# Minibinder mutants against an Actinomycetes polyketide cyclase

The surface that the binder covers on this polyketide cyclase from Actinomycetes has two parts. One is helical and largely hydrophobic, with leucine, valine and phenylalanine side chains alongside an aspartate and an arginine. The other is built from strands and presents threonines, a tryptophan and many basic residues.

Target sequence: MVDRDTRGTIGDVDRLLRFVLGPGRLPEWIRASLAAKDTLLVEEGLTGTVTYRGFRAPGRYSSWRKETVTGAIAIAPDRLVVWAGHFRHIDVPLTHPVRGTVEVRAERPDRVCFAYDAGATNPERAGRVEVRLRTAQAERIAHLLTRPGPPGSGRP

The binder is a 68-residue minibinder that meets this surface with four strands and their loops.

Starting sequence: QGILVIVILLRRRYDRRRGIHRRQYLVVIYNDDDDESFIQYVYITVDYDDDGNILSIRARSYYYFLPQ

In silico complex, binder last:
């Protein structure tokens, strides 16, 4: 068998990038659990970063870490889901007080930031996590998510 | 304002006894974001069987902050 890999074949590069950056898609079990007819916004394949500041978990500590990821965002009338890399960073009901622990900001017209305290949903963790994803809909996402009560379903 | 990715094959080995092909890669990711630039080094070991199926994949990451 001849392996012509001097810098990786195109197939190997794609597989390595998916592994390193994440698939950039919502897992099928999450997609199935969303009411697809009622979903206000789904964006997948978004390039971005995840920054961890003062992150602690059992047996782990990282004062600072930043990773390049691909991610996905889904907004339904009562749910916000954000995946980045291989992890579900945010999955909250929009009417539950836990929503208030997630900050959403359009830092640029083409970049949205989701920030949260790791301890807010898991008391064994601490630190701040920032997920930044590039999207042309950054301002719309922030607008949908900064309103009190249910997101503006049917609103542009 | 973008991402540059370089994939380098560092080592290739074959364990004839077990029928395992091992490749070790370095993936260099240069991320030039407006706010921050950084380089991420990801060392990846992939084991394949004789048919080319992936048996395992393992990674370790290092990263460096770059001045803007």
């Amino acid at each position: 068998m001849v392996d012509r890999d001097t810098r990786g074949t195109i197939g190997d590069v794609d597989r390595l990038l998916r592994f390193v950056l994440g698939p950039g898609r919502l897992p099928e079990w999450i997609r199935a659990s969303l009411a697809a007819k009622d979903t206000l916004l789904v964006e997948e394949g978004l390039t971005g970063t995840v920054t961890y500041r003062g992150f602690r978990a059992p047996g782990r500590y990282s004062s600072w870490r930043k990773e390049t990821v691909t991610g996905a965002i889904a907004i339904a009338p009562d749910r916000l889901v954000v995946w980045a890399g291989h992890f579900r960073h945010i999955d909250v009901p929009l009417t539950h007080p836990v929503r208030g622990t997630v900050e959403v900001r359009a830092e640029r017209p083409d970049r949205v930031c989701f920030a949260y305290d790791a301890g807010a949903t898991n008391p064994e963790r601490a630190g701040r996590v920032e997920v930044r994803l590039r999207t042309a809909q950054a301002e719309r996402i922030a607008h949908l998510l900064t309103r009190p009560g249910p997101p503006g379903s049917g609103r542009p | 304002q973008g991402i540059l990715v370089i994939v380098i094959l560092l080592r290739r080995r074959y364990d004839r006894r077990r029928g395992i092909h091992r490749r070790q890669y370095l993936v260099v990711i240069y991320n030039d974001d407006d706010d921050e630039s950084f380089i991420q080094y990801v060392y990846i070991t992939v084991d394949y069987d004789d048919d080319g199926n992936i048996l395992s994949i393992r990674a370790r990451s290092y990263y460096y902050f770059l001045p803007q």

All structures and effects described here are predicted, and none comes from a binding measurement. Each mutant is made from, and compared with, the parent sequence, meaning the best design up to that point. Mutations are always in the binder.

## 1. F65K

F65K renders the binder far more potent at binding the target in the prediction. On strand 4, the old phenylalanine and the new lysine both rest against target W64, and the lysine also lies near the like charge of target R53. These local contacts do not explain the gain.

Farther away, the binder's acidic loop changes partners. Its D34 leaves target R108 for a hydrogen bond to target T49 and a salt bridge with target K66, while its D33 switches from target R111 to R134. This rearrangement may contribute. F65K is carried forward.

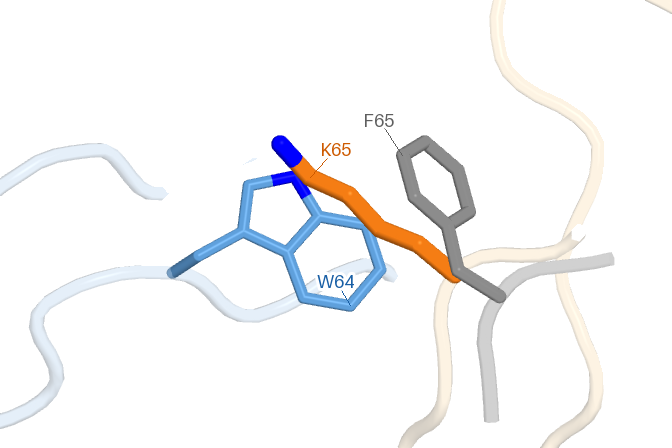
F65K beside target W64, with the old side chain in gray, the new one in orange and the target residue in blue. Only one of the repeated predictions is pictured each time, with dashes for its possible hydrogen bonds; the description keeps to bonds found in a majority of the models.

## 2. A59R

According to the prediction, A59R makes the binder no better or worse at holding the target. The strand 4 alanine sits against target F19. Arginine keeps that contact and adds a hydrogen bond to the backbone of target V20, but binder D35 loses its salt bridge with target R108. The changes may offset each other, and alanine stays.

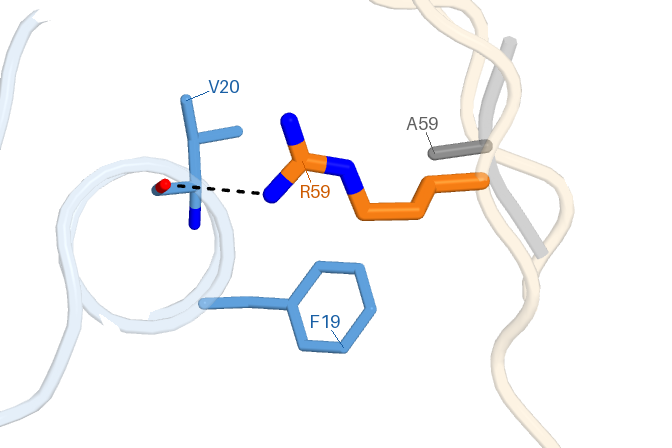
A59R with target F19 and V20.

## 3. I29R

The I29R mutant is predicted to bind far more loosely than the parent sequence. The strand 2 isoleucine lies against target T68. With arginine, the binder cannot be placed reliably on the target, so no new contacts can be described. A long, charged side chain plausibly fits poorly in a space suited to a compact hydrophobic one. Isoleucine is retained.

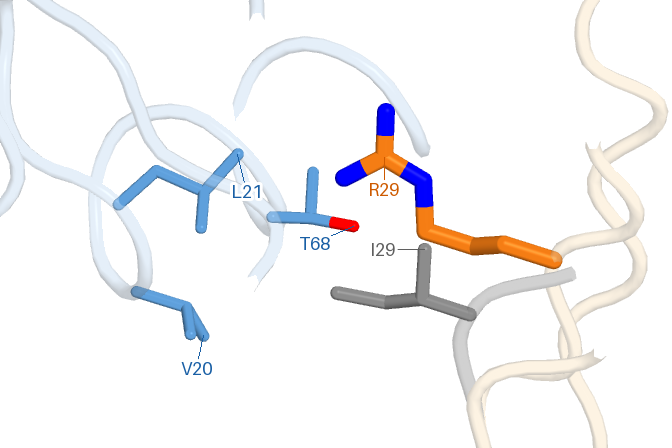
I29R with target V20, L21 and T68.

## 4. K65Y

The modelled complex between the target and the binder bearing K65Y is likely looser than with the parent sequence. Lysine leans on target W64, whereas tyrosine finds no lasting partner. Binder E36 also loses its salt bridge with target R53 and its backbone hydrogen bond to target K66. New packing of binder I3 on target T47 and binder V5 on target L17 apparently fails to compensate, and the mutation is dropped.

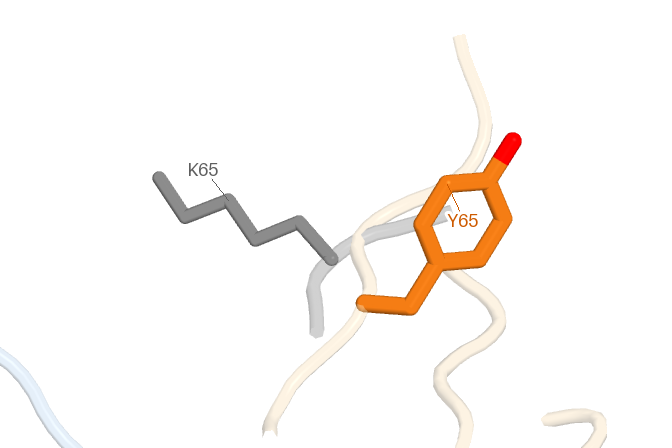
K65Y with the old binder overlaid on the new pose and no target residue near enough to draw.

## 5. Y48T

With Y48T on the binder, predicted affinity roughly matches that of the parent sequence. The strand 3 tyrosine only grazes target D12 and R15, and threonine makes no consistent contact. The aromatic ring therefore seems to add little at this edge of the interface. The parent sequence is unchanged.

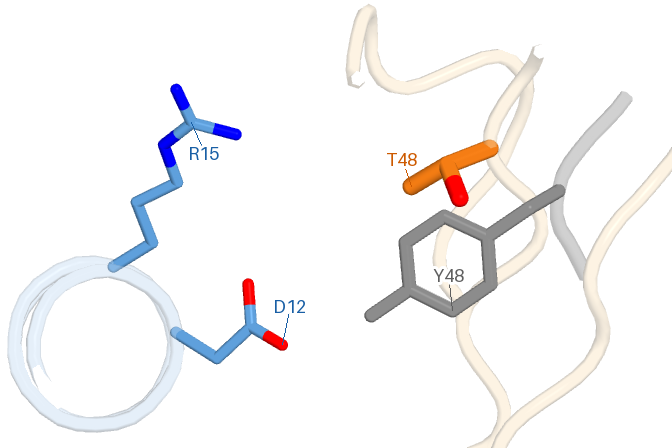
Y48T near target D12 and R15.

## 6. V42T

Our calculations indicate that V42T is about neutral toward complex formation. Valine and threonine have similar branched shapes, and both reach target V20 from strand 3, which may be why the hydroxyl is tolerated. Elsewhere, binder R23 gains a salt bridge with target D5 as binder D35 loses its pairing with target R108. Valine stays.

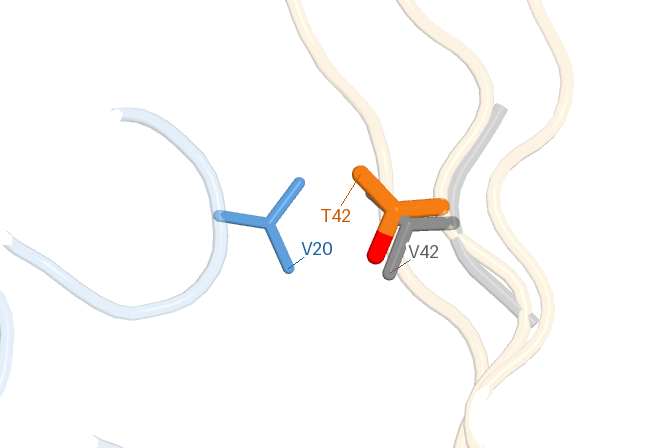
V42T next to target V20.

## 7. K65M

K65M is predicted to render the binder less potent at binding the target. Methionine is long and flexible like lysine and still touches target W64, but it has no charge. Binder E36 stops packing against target K66, and binder D34 exchanges packing on target R111 for a salt bridge with it. Contact with target W64 alone appears insufficient to reproduce the effect of lysine, which is kept.

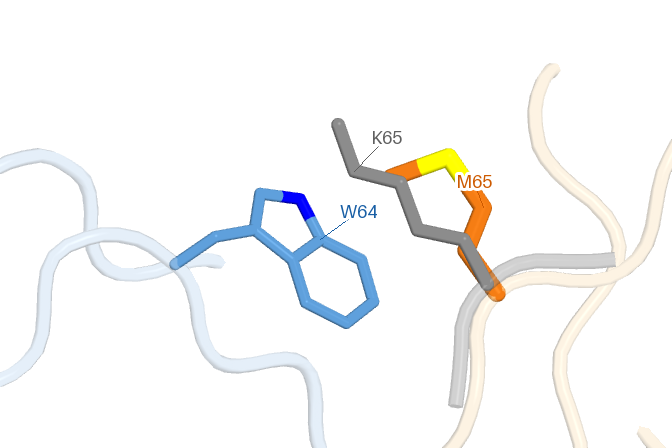
K65M alongside target W64.

## 8. F38Y

According to the prediction, F38Y makes the binder worse at holding the target. The strand 3 phenylalanine nestles among target T49, W64, K66, E67 and T68. Tyrosine preserves most of this packing but engages target T68 through hydrogen bonds instead, including to its backbone. Nearby, binder E36 loses its backbone hydrogen bond to target K66.

A hydroxyl must shed water and find room to enter a packed site, and that cost may exceed what the new bonds return. Phenylalanine remains.

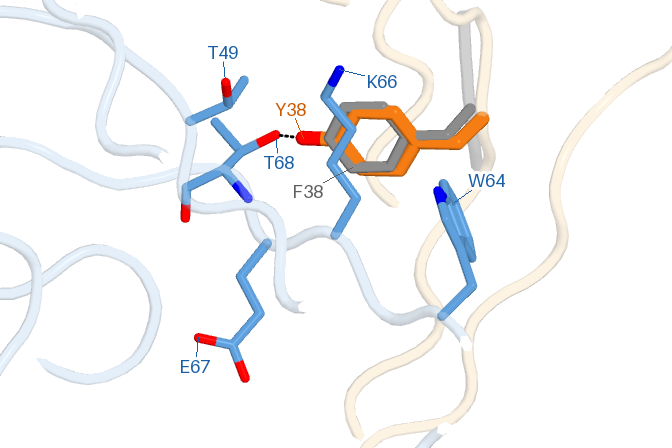
F38Y among target T49, W64, K66, E67 and T68.

## 9. N31V

For N31V, the computed outcome is a far looser binder than the parent sequence. The strand 2 asparagine forms a hydrogen bond to target T68, which the nonpolar valine can only brush. The adjoining loop also shifts: binder D34 abandons target T49 and K66 for R108, and binder D33 moves from target R134 to R111. Asparagine may thus both anchor the strand and help position the loop. The mutation is discarded.

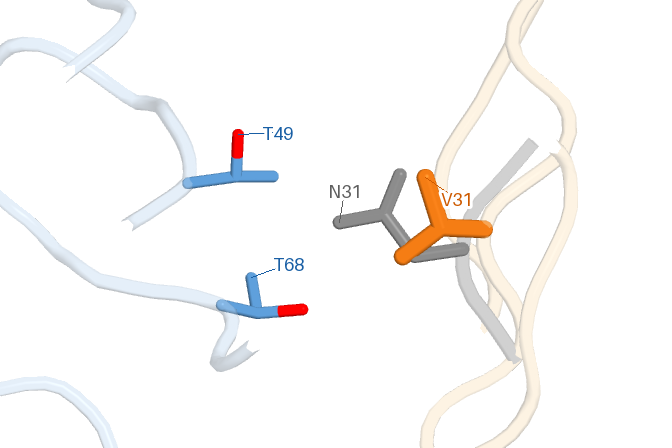
N31V with target T49 and T68.

## 10. D34N

The complex formed with the D34N mutant is expected to be looser than with the parent sequence. This loop aspartate hydrogen-bonds to target T49, pairs with target K66 and lies against target R111. Asparagine keeps none of these contacts and only skims target R108. Since the two side chains are close in size, the negative charge is probably what suits this basic patch. Aspartate is retained.

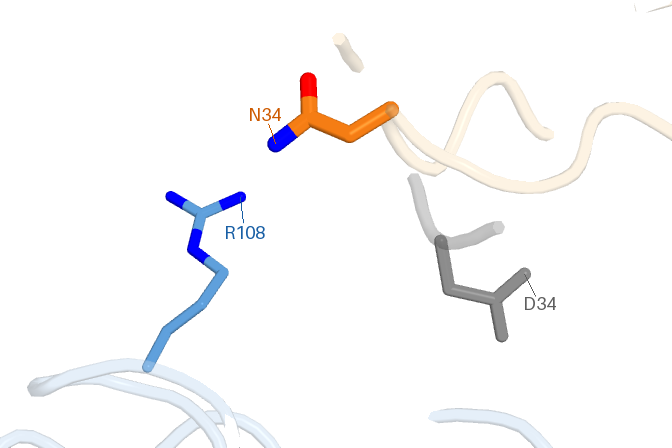
D34N near target R108, with the old binder superimposed on the new pose.

## 11. N31D

With N31D, computed affinity decreases relative to the parent sequence. Aspartate preserves the hydrogen bond to target T68, which may explain why it fares less badly than valine. However, binder E36 loses its salt bridge with target K66, binder Y63 stops packing on that lysine, and binder D34 no longer packs against target R111. Another negative charge beside the acidic loop may disturb its arrangement. Asparagine stays.

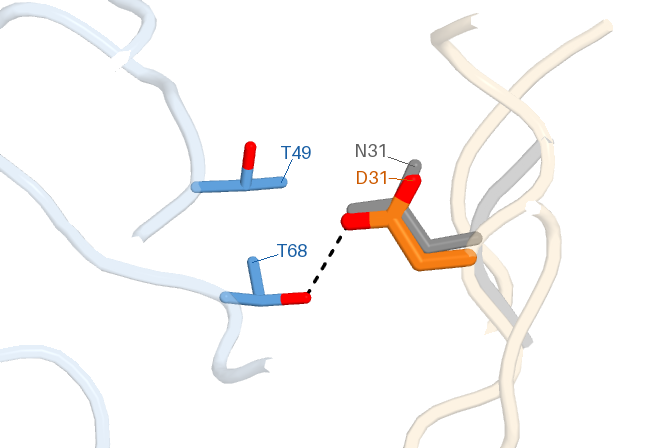
N31D beside target T49 and T68.

## 12. K65N

Our calculations indicate that K65N disfavors complex formation. Asparagine touches target W64 as lysine does, but binder D34 loses its hold on target T49, K66 and R111. Gains elsewhere, including a salt bridge from binder D33 to target R111, seem not to make up for this.

Lysine is kept, having outranked phenylalanine, tyrosine, methionine and asparagine. It is the only charged residue among them, so charge may matter, although its direct contacts do not show how.

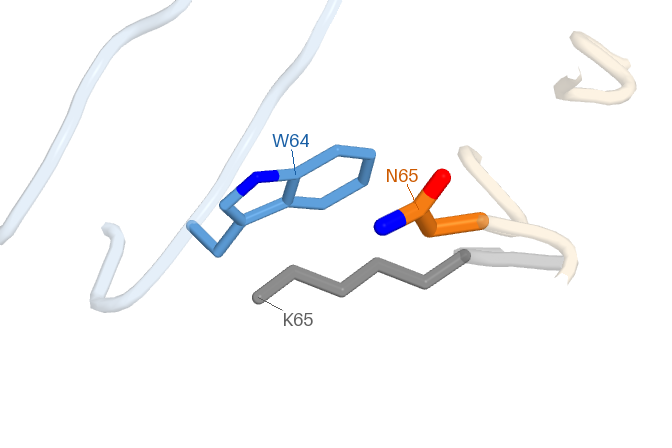
K65N with target W64.

## 13. E36W

In the model, E36W renders the binder less potent at binding the target. The loop glutamate forms salt bridges with target R53 and K66 and a backbone hydrogen bond to the latter. Tryptophan offers only packing, against target W64 and K66, and the neighboring binder residues D34 and D35 lose contacts too. Aromatic bulk appears a poor substitute for complementary charge here, and glutamate remains.

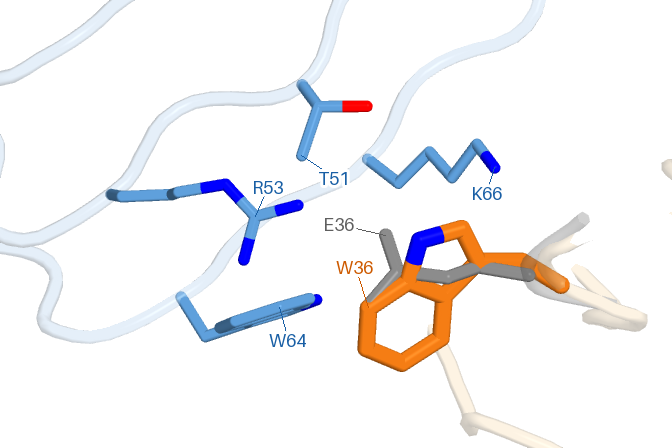
E36W among target T51, R53, W64 and K66.

## 14. I57M

According to the prediction, I57M makes the binder better at holding the target. From strand 4, isoleucine contacts target F19, while methionine extends across target R15, L16 and F19. Binder I44 also comes to rest on target F19. The longer, unbranched side chain probably follows the helical surface more closely. I57M joins F65K in the parent sequence.

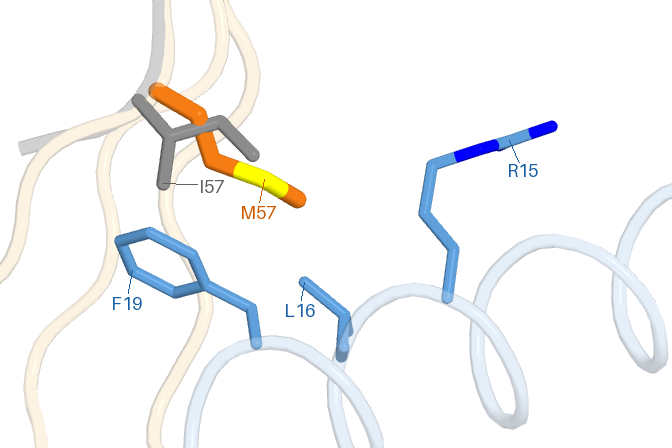
I57M with target R15, L16 and F19.

## 15. V27A

The V27A mutant comes out of the calculation as a looser binder than the parent sequence. The strand 2 valine meets target V20, but alanine makes no persistent contact. Binder D33 gains a backbone hydrogen bond to target R111, while binder D35 loses its salt bridge with target R108. The shorter side chain likely leaves the hydrophobic interface underfilled, and valine is kept.

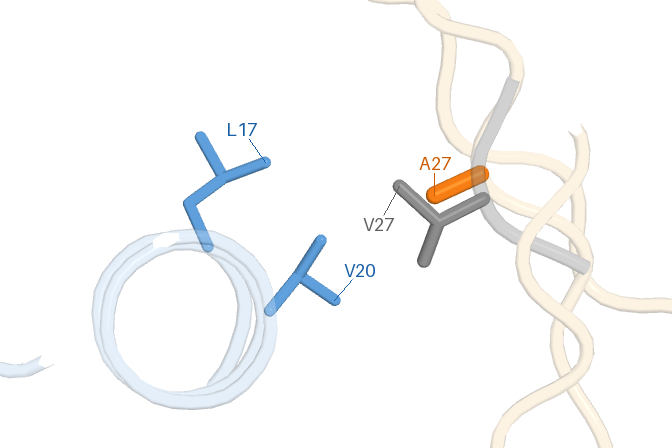
V27A near target L17 and V20.

## 16. V46E

The predicted complex with the binder bearing V46E is likely tighter than with the parent sequence. The strand 3 valine makes only glancing contact with target L16, whereas glutamate forms a salt bridge with target R15. This pairing seems to outweigh the drawbacks: binder R23 now lies near that same positive arginine, and binder V27 eases away from target V20. V46E is carried forward with F65K and I57M.

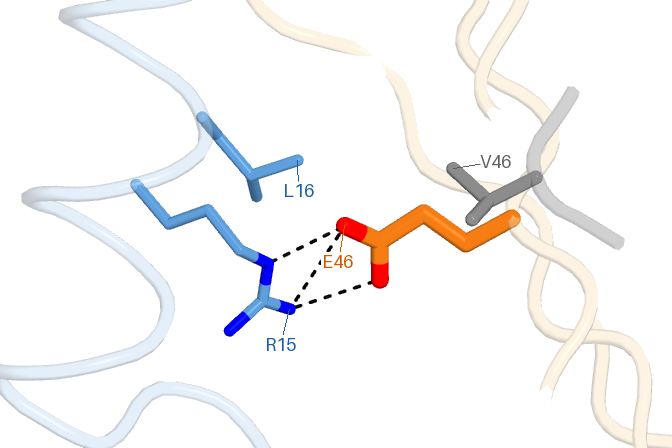
V46E beside target R15 and L16.

## 17. V5Y

With V5Y on the binder, modelled affinity is about level with the parent sequence. The strand 1 valine scarcely reaches target L17. Tyrosine lies against target L17 and L21, and binder V27 regains its packing on target V20. The contacts do not explain why this added packing brings no benefit. The mutation is not adopted.

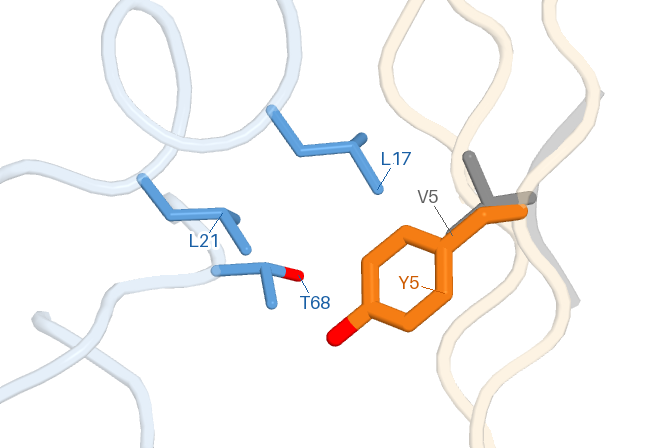
V5Y with target L17, L21 and T68.

## 18. L9W

Our calculations indicate that L9W neither favors nor disfavors complex formation appreciably. The strand 1 leucine has no stable contact with the target, and even tryptophan only grazes target T9, D12 and V13. The position seems too peripheral for extra bulk to matter, and leucine stays.

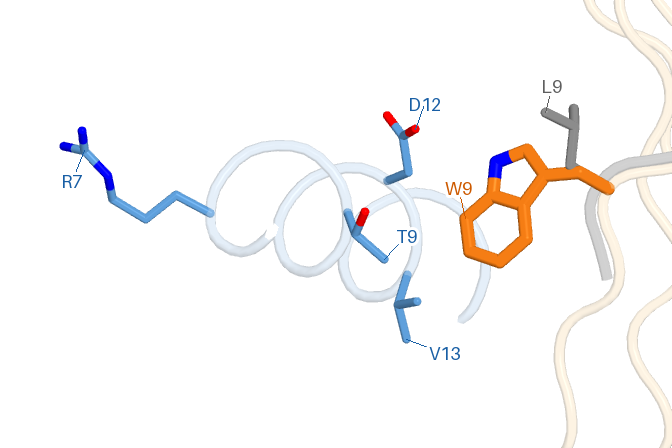
L9W near target R7, T9, D12 and V13.

## 19. V27G

V27G is predicted to render the binder far less potent at binding the target. In the current parent sequence, this valine lightly touches target L16, L17 and V20. Glycine loses those contacts, and binder I54 comes off target R15, although binder I44 gains packing on target V20.

Such light contacts hardly account for so large a drop. Valine favors strand structure, alanine less so and glycine least, so a less stable strand 2, together with an unfilled space, would fit both mutants at this position. Valine is retained.

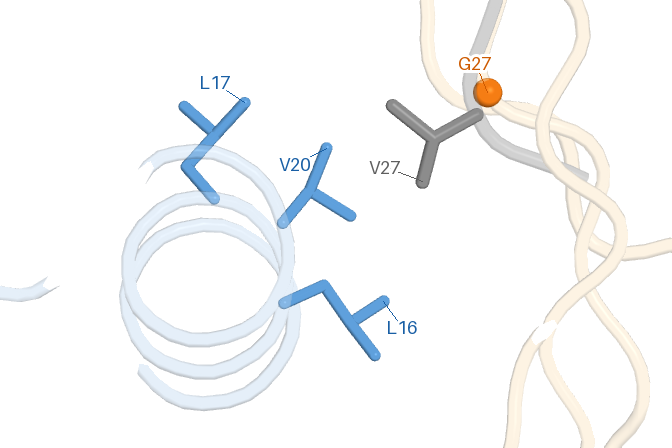
V27G with target L16, L17 and V20.

## The best design and what the target favors

The best design of the series carries V46E, I57M and F65K. It is predicted to bind far better than the starting sequence, and its interface is modelled with confidence.

Final sequence: QGILVIVILLRRRYDRRRGIHRRQYLVVIYNDDDDESFIQYVYITEDYDDDGNILSMRARSYYYKLPQ

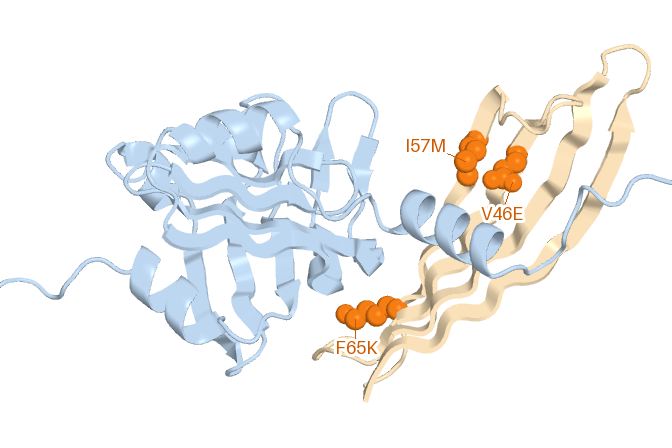
The whole final complex, with the target in pale blue, the binder in pale orange and the V46E, I57M and F65K side chains as orange spheres.

Over the target's helical surface, the predictions favor hydrophobic cover with a complementary charge beside it. Binder V7, Y25, V42, I44, M57 and A59 cover target V13, L16, F19 and V20. Flexible methionine is preferred to isoleucine at binder position 57, and glutamate at position 46 pairs with target R15. Binder V27 is best not shortened, while larger side chains at binder positions 5, 9 and 59 bring no predicted gain.

Around target T68, the predictions favor a hydrophobic isoleucine at binder position 29, a neutral hydrogen-bonding asparagine at 31 and a phenylalanine at 38. Arginine at 29 and valine at 31 are especially costly, and even the conservative mutations N31D and F38Y lower predicted affinity.

The target's basic residues R53, K66, R108, R111 and R134 are met by the binder's acidic loop, D33 to E36, where the predictions favor keeping the negative charges at 34 and 36. At binder position 65, beside target W64, they favor lysine over every uncharged residue tried, even though target R53 is close by.